The target was a cupin domain-containing protein from Endozoicomonas, possibly a single domain of a longer chain.

Target sequence: MRSIINLKDALNQAKPDDHVGIAIAPLSAGKNFCLFSAEIKSGHKVGCHYHTEGEEIYSILSGEGIIYTANIDNTGTVGETRVHTVTSGDSFTIEAGTAHQLQATSDLVLMFVYPPSHIDSDRIMIPSIISQSSNRSFNGKGKFANQFTAYWRLLHS

Its site spanned β-strands, neighbouring loops and short helical stretches, mixing hydrophobic and charged side chains. The starting design was an 84-residue helical minibinder.

Starting sequence: SVEEYLDEAYEYADEKGYEMDFDFDLDDDDAVKAADLYIALHDLYDDPDYDDEEVFEYASELQKIANKSKDKKLKYAVMKVTQA

Backbone model:
Amino acid sequence: MRSIINLKDALNQAKPDDHVGIAIAPLSAGKNFCLFSAEIKSGHKVGCHYHTEGEEIYSILSGEGIIYTANIDNTGTVGETRVHTVTSGDSFTIEAGTAHQLQATSDLVLMFVYPPSHIDSDRIMIPSIISQSSNRSFNGKGKFANQFTAYWRLLHS
Amino acid sequence: SVEEYLDEAYEYADEKGYEMDFDFDLDDDDAVKAADLYIALHDLYDDPDYDDEEVFEYASELQKIANKSKDKKLKYAVMKVTQA
Repeated sequence: MRSIINLKDALNQAKPDDHVGIAIAPLSAGKNFCLFSAEIKSGHKVGCHYHTEGEEIYSILSGEGIIYTANIDNTGTVGETRVHTVTSGDSFTIEAGTAHQLQATSDLVLMFVYPPSHIDSDRIMIPSIISQSSNRSFNGKGKFANQFTAYWRLLHS
Repeated sequence: SVEEYLDEAYEYADEKGYEMDFDFDLDDDDAVKAADLYIALHDLYDDPDYDDEEVFEYASELQKIANKSKDKKLKYAVMKVTQA
């Protein structure tokens, strides 16, 4: 046994540097599983993503949210979005090939467990599945699409 | 040099309060891109007019680069910033 980590202490230490509305802190890790905690401020949503292998288990410790899911077929096509409300005490499993996106409707605290590959090399971002505009083209659209210029460099040049 | 570029990126991140306590253990081109994208995502979240398309574009490219690294601190930091 290496370290005992308290979830509240870990998330409090993460908060001073988190301006994106989400704090994530590692709690424990083993050969086959990584355990994290997260706090999502009310109104914020996580980036939509999926994995090609393995499962994730989410456990809601406090607050309320909405979990959005959609299956990804073998051609990369995003299926029908399913919507479930979640609250304190709820747990759920995300299967491989299921895109998922969690939104906080009140300040949300959770734990999640996944195989190490899900942070190592098997994490794939897709467009948000919360809105009808998830079909937006990201090629040649927006000022940063294919001609990205680091804005911070312009300020410090 | 890439080292000078990254030093300036760390300085900017520190000035803005963005947590950037990891090394970019990547090829030179990827390290520069990852630093730029990481900072741009943080800047984007400070902009009240950002949209999900910009978030996705930066997050997707940053995640692809992080998948190449062996630095766990980088992978963790990228997971945090792409979750917003």

Binder helices 1 and 2 lay against the target's W152, helix 3 crossed its loop around M125, and helix 4 reached the strands. All structures and outcomes here were computed, and none was tested experimentally. Each round mutated the binder and compared the result with the parent, the best design so far.

## Round 1: M79D

M79D was tried, and predicted binding dropped steeply. The helix 4 methionine had rested on the target's I24, F36 and I119; with aspartate, the complex could not be placed reliably. Burying a short, charged side chain among those hydrophobic groups probably cost too much in lost hydration.

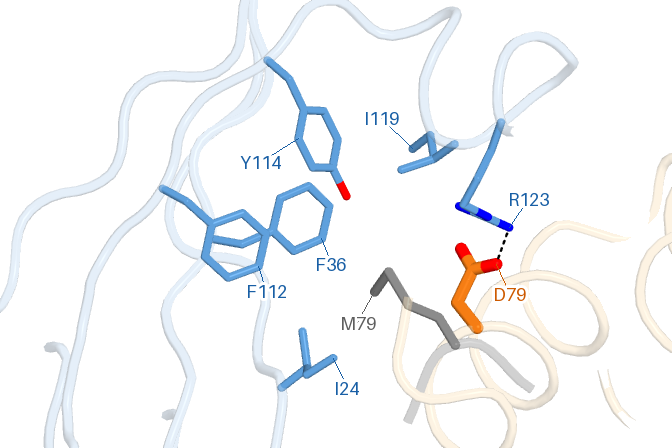
M79D near the target's I24, F36 and I119, with the old side chain gray, the new one orange and target residues blue. These views use one predicted model apiece and draw its polar contacts as dashes; some don't hold up in repeat predictions, and the text doesn't count them.

## Round 2: Y5F

The Y5F variant was modelled as neutral for binding. On helix 1, tyrosine had leaned against the target's W152 and R153, whereas phenylalanine only grazed A150. That packing seemed dispensable, but with no gain, the parent stayed.

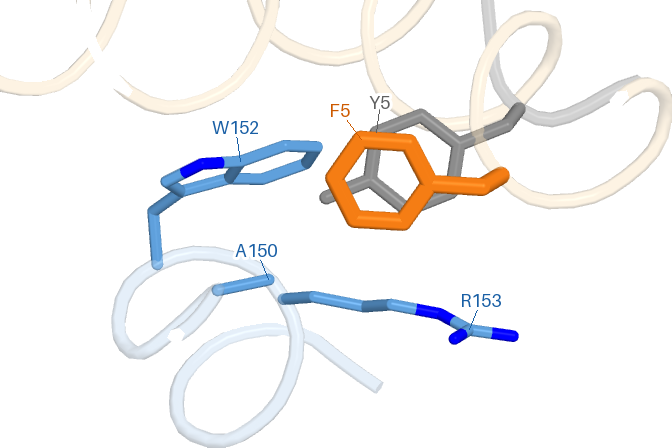
Y5F beside the target's A150, W152 and R153.

## Round 3: Y12F

With Y12F installed, the design was predicted to be an equivalent binder, and the mutation was not kept. Either ring, further along helix 1, lay against the target's W152 and H156, suggesting that the hydroxyl added little.

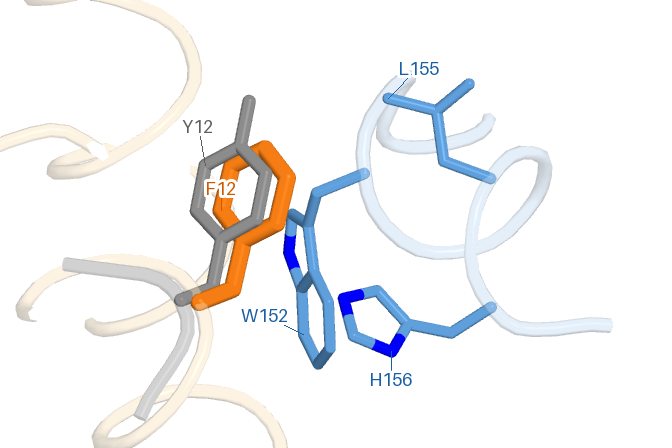
Y12F with the target's W152, L155 and H156.

## Round 4: K80R

According to the model, K80R likely had no effect on binding. Both long, basic side chains reached from helix 4 to the target's I24, presumably through their aliphatic stems. Lysine remained.

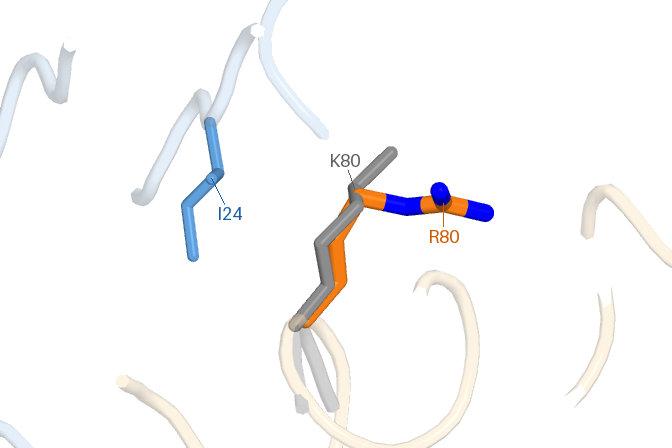
K80R next to the target's I24.

## Round 5: D52H

When D52H was tried, modelled binding fell. The helix 3 aspartate had formed a salt bridge with the target's K45, while histidine found no stable partner. Binder contacts with F148, H19 and D120 also vanished, so the charge pair may have helped seat the wider interface.

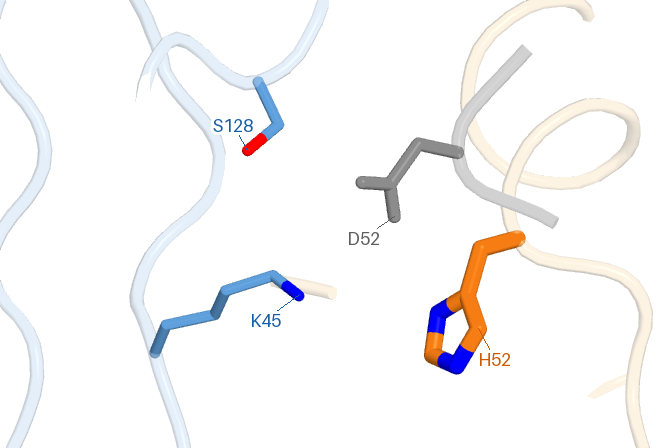
D52H near the target's K45 and S128.

## Round 6: S60T

S60T came out as destabilizing for predicted binding. Serine and threonine alike only brushed the target's M125, so local contacts did not explain it. The nearby salt bridge from binder D52 to target K45 was lost, perhaps because a β-branched residue disturbed helix 3.

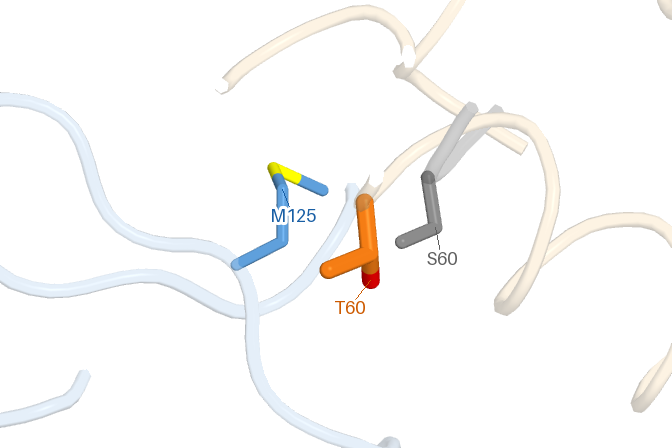
S60T alongside the target's M125.

## Round 7: Q63M

Carrying Q63M, the design was expected to be an inferior binder. Methionine preserved this helix 3 position's packing against the target's R123 and M125, but could not replace glutamine's hydrogen bond to R123. Binder N67 and D46 also lost hydrogen bonds, to the R123 backbone and H19 respectively. The amide apparently supplied something that bulk alone could not.

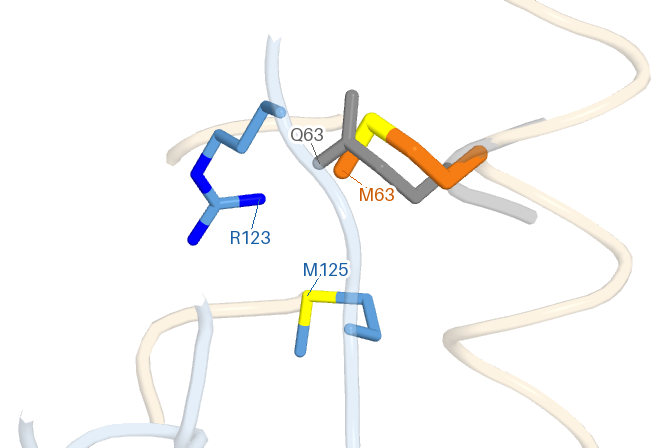
Q63M with the target's R123 and M125.

## Round 8: Q83L

The model suggested that Q83L made little difference to binding. Near the end of helix 4, leucine gave up glutamine's contact with the target's I22, retained I24 and V46, and hydrogen-bonded through its backbone to V46 as well as G47. The glutamine amide looked unnecessary, but the parent was unchanged.

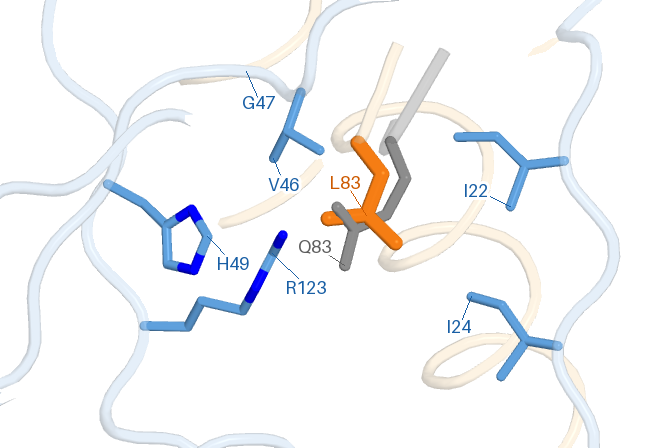
Q83L among the target's I22, I24, V46 and G47.

## Round 9: E19I

E19I was tried next, and computed binding held steady. This loop glutamate had no lasting partner, whereas isoleucine touched the target's K15 and D17. Hydrophobic contact with charged surface residues presumably earned little, and the mutation was left behind.

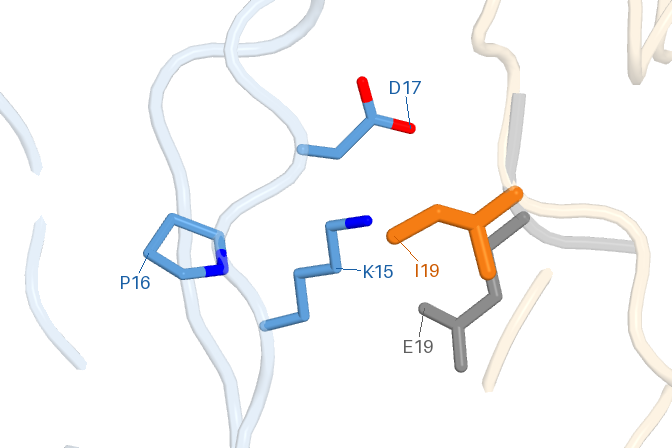
E19I near the target's K15, P16 and D17.

## Round 10: A84Q

The predicted verdict on A84Q was neutral. The binder's last residue exchanged the target's V20 for G47, while neighbouring Q83 changed how it hydrogen-bonded to G47. The terminus seemed to rearrange without benefit, and alanine stayed.

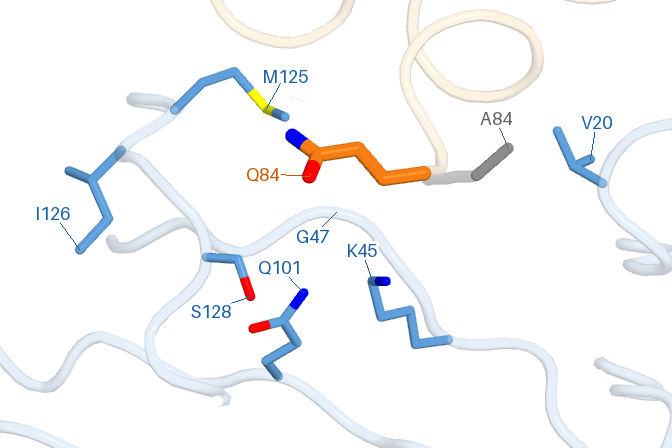
A84Q with the target's V20, K45 and G47.

## Round 11: N67D

With N67D in place, the modelled binder was about equal to the parent, which was retained. Aspartate on helix 3 still touched the target's S121 but lost asparagine's hydrogen bond to the R123 backbone. That bond alone therefore seemed expendable, and was unlikely to account for the Q63M result.

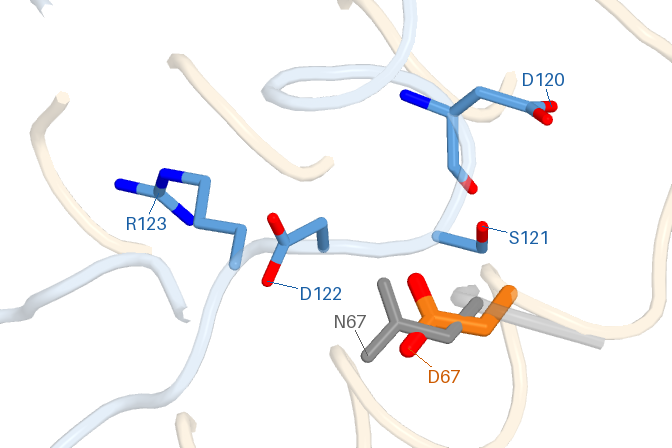
N67D beside the target's D120, S121, D122 and R123.

## Round 12: V81G

Going by the model, V81G probably left binding unchanged. The helix 4 valine had only skimmed the target's V20, and glycine made no persistent contact. Gains and losses elsewhere apparently balanced out, and valine was kept.

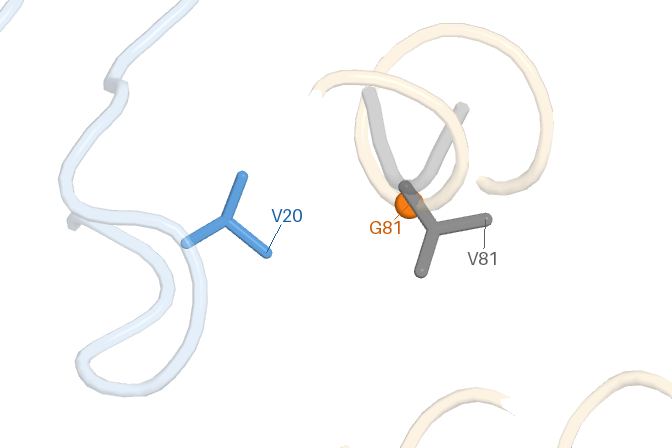
V81G near the target's V20.

## Round 13: Y18N

On trying Y18N, predicted binding stayed level. The loop tyrosine had rested against the target's H19, and asparagine engaged nothing consistently. The ring's contact appeared to matter little, and the parent stood.

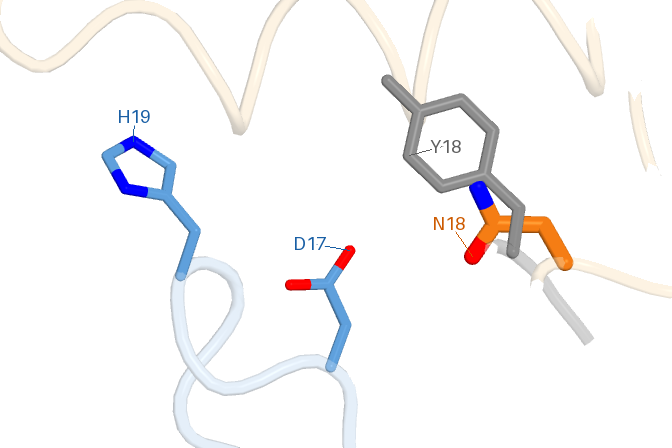
Y18N with the target's D17 and H19.

## Round 14: M79Q

M79Q was computed to stabilize binding and became the new parent. Glutamine gave up methionine's packing on the target's I24 and F36, kept I119, and formed a hydrogen bond to Y114. Elsewhere, binder Y5 gained a hydrogen bond to R153.

The contrast with aspartate was instructive. Glutamine is neutral and roughly as long as methionine, so it could plausibly satisfy the tyrosine hydroxyl without burying a charge.

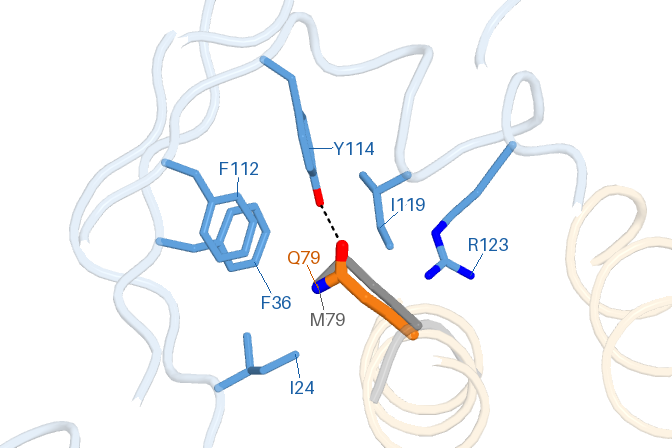
M79Q among the target's I24, F36, F112, Y114 and I119.

## Round 15: Q83G

With Q83G added to M79Q, the design was predicted to be a superior binder, and it took over as parent. Glutamine had packed against the target's I22, I24 and V46 and made a backbone hydrogen bond with G47; glycine only brushed I22, V46 and G47. Meanwhile, binder H42 gained a hydrogen bond to D17 and contact with V20, and the backbone of binder K16 bonded to H19.

Since leucine had changed little, albeit in the earlier parent, the benefit may have come from removing bulk or freeing the backbone, letting the binder settle against that target loop.

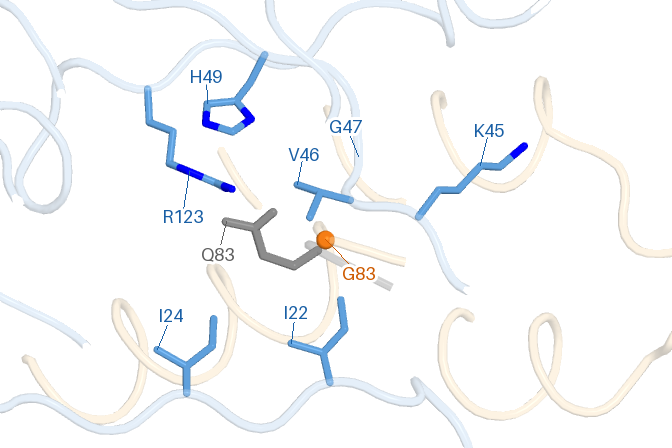
Q83G near the target's I22, I24, V46 and G47.

## Round 16: E19Q

The model indicated that E19Q likely had no effect on binding. In this parent, the loop glutamate formed a salt bridge with the target's K15, and glutamine let it go. The pair was probably too exposed to contribute much, in keeping with the earlier tolerance of isoleucine. Glutamate was retained.

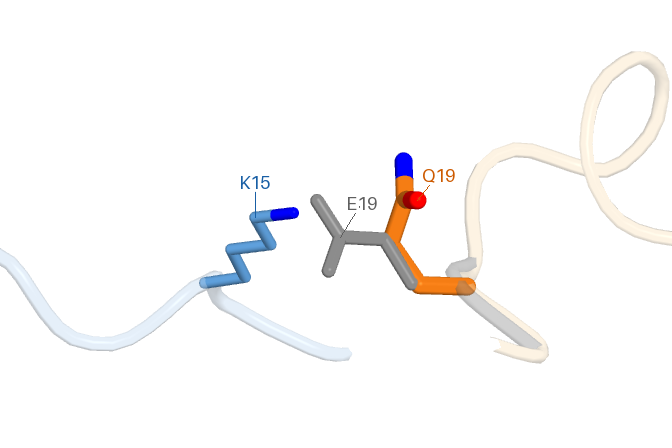
E19Q beside the target's K15.

## Round 17: K80L

K80L was tried, and modelled binding barely moved. By now, this helix 4 lysine touched the target's I22 and formed a salt bridge with D17; leucine instead packed against I22 and I24. Hydrophobic contact may have offset the lost charge pair, and the mutation was not adopted.

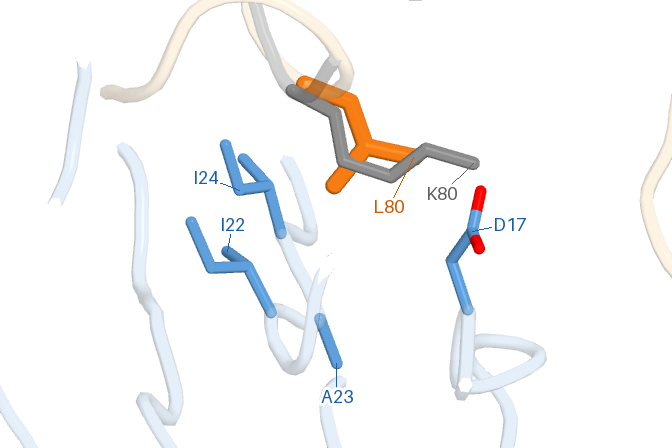
K80L with the target's D17, I22 and I24.

## Round 18: Y76K

Y76K was predicted to destabilize binding and was rejected. The helix 4 tyrosine had covered the target's F36 and I119, whereas lysine only grazed P26 and I119. Binder Q79 also lost contact with F112, H42 with V20, and K16 with H19. A flexible, charged chain was probably a poor substitute for a ring on this hydrophobic patch.

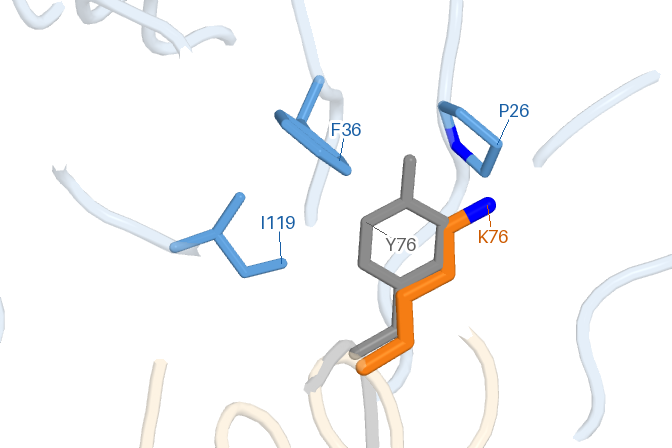
Y76K near the target's P26, F36 and I119.

## The final design

The best design was M79Q+Q83G, with a confidently modelled interface and far better predicted binding than the start.

Final sequence: SVEEYLDEAYEYADEKGYEMDFDFDLDDDDAVKAADLYIALHDLYDDPDYDDEEVFEYASELQKIANKSKDKKLKYAVQKVTGA

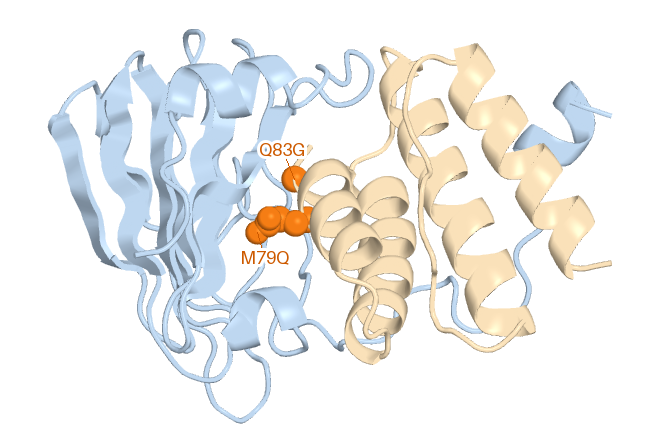
The final complex, with the target pale blue, the binder pale orange and the side chains that differ from the start as orange spheres.

## What this target wants

On helix 4, the predictions favored an aromatic ring at binder position 76, over the target's F36 and I119. At 79 they favored a long, neutral, polar side chain: the final glutamine nestled against I24, F112 and I119 while hydrogen-bonding to Y114. At 83, glycine was preferred, apparently because it left room.

On helix 3, they favored an acid at 52 facing the target's K45, the small serine at 60, and an amide at 63 able to hydrogen-bond to R123. Binder F56 against M125, I126 and P127, Y58 against F144 and F148, and K75 paired with D120 also lined the interface, though none was mutated.

Binder positions 5, 12, 18, 19, 67, 80, 81 and 84 tolerated the substitutions tried. The changes to avoid, by these predictions, were above all aspartate at 79, followed by lysine in place of the ring at 76, threonine at 60, and loss of the polar pairings at 52 and 63.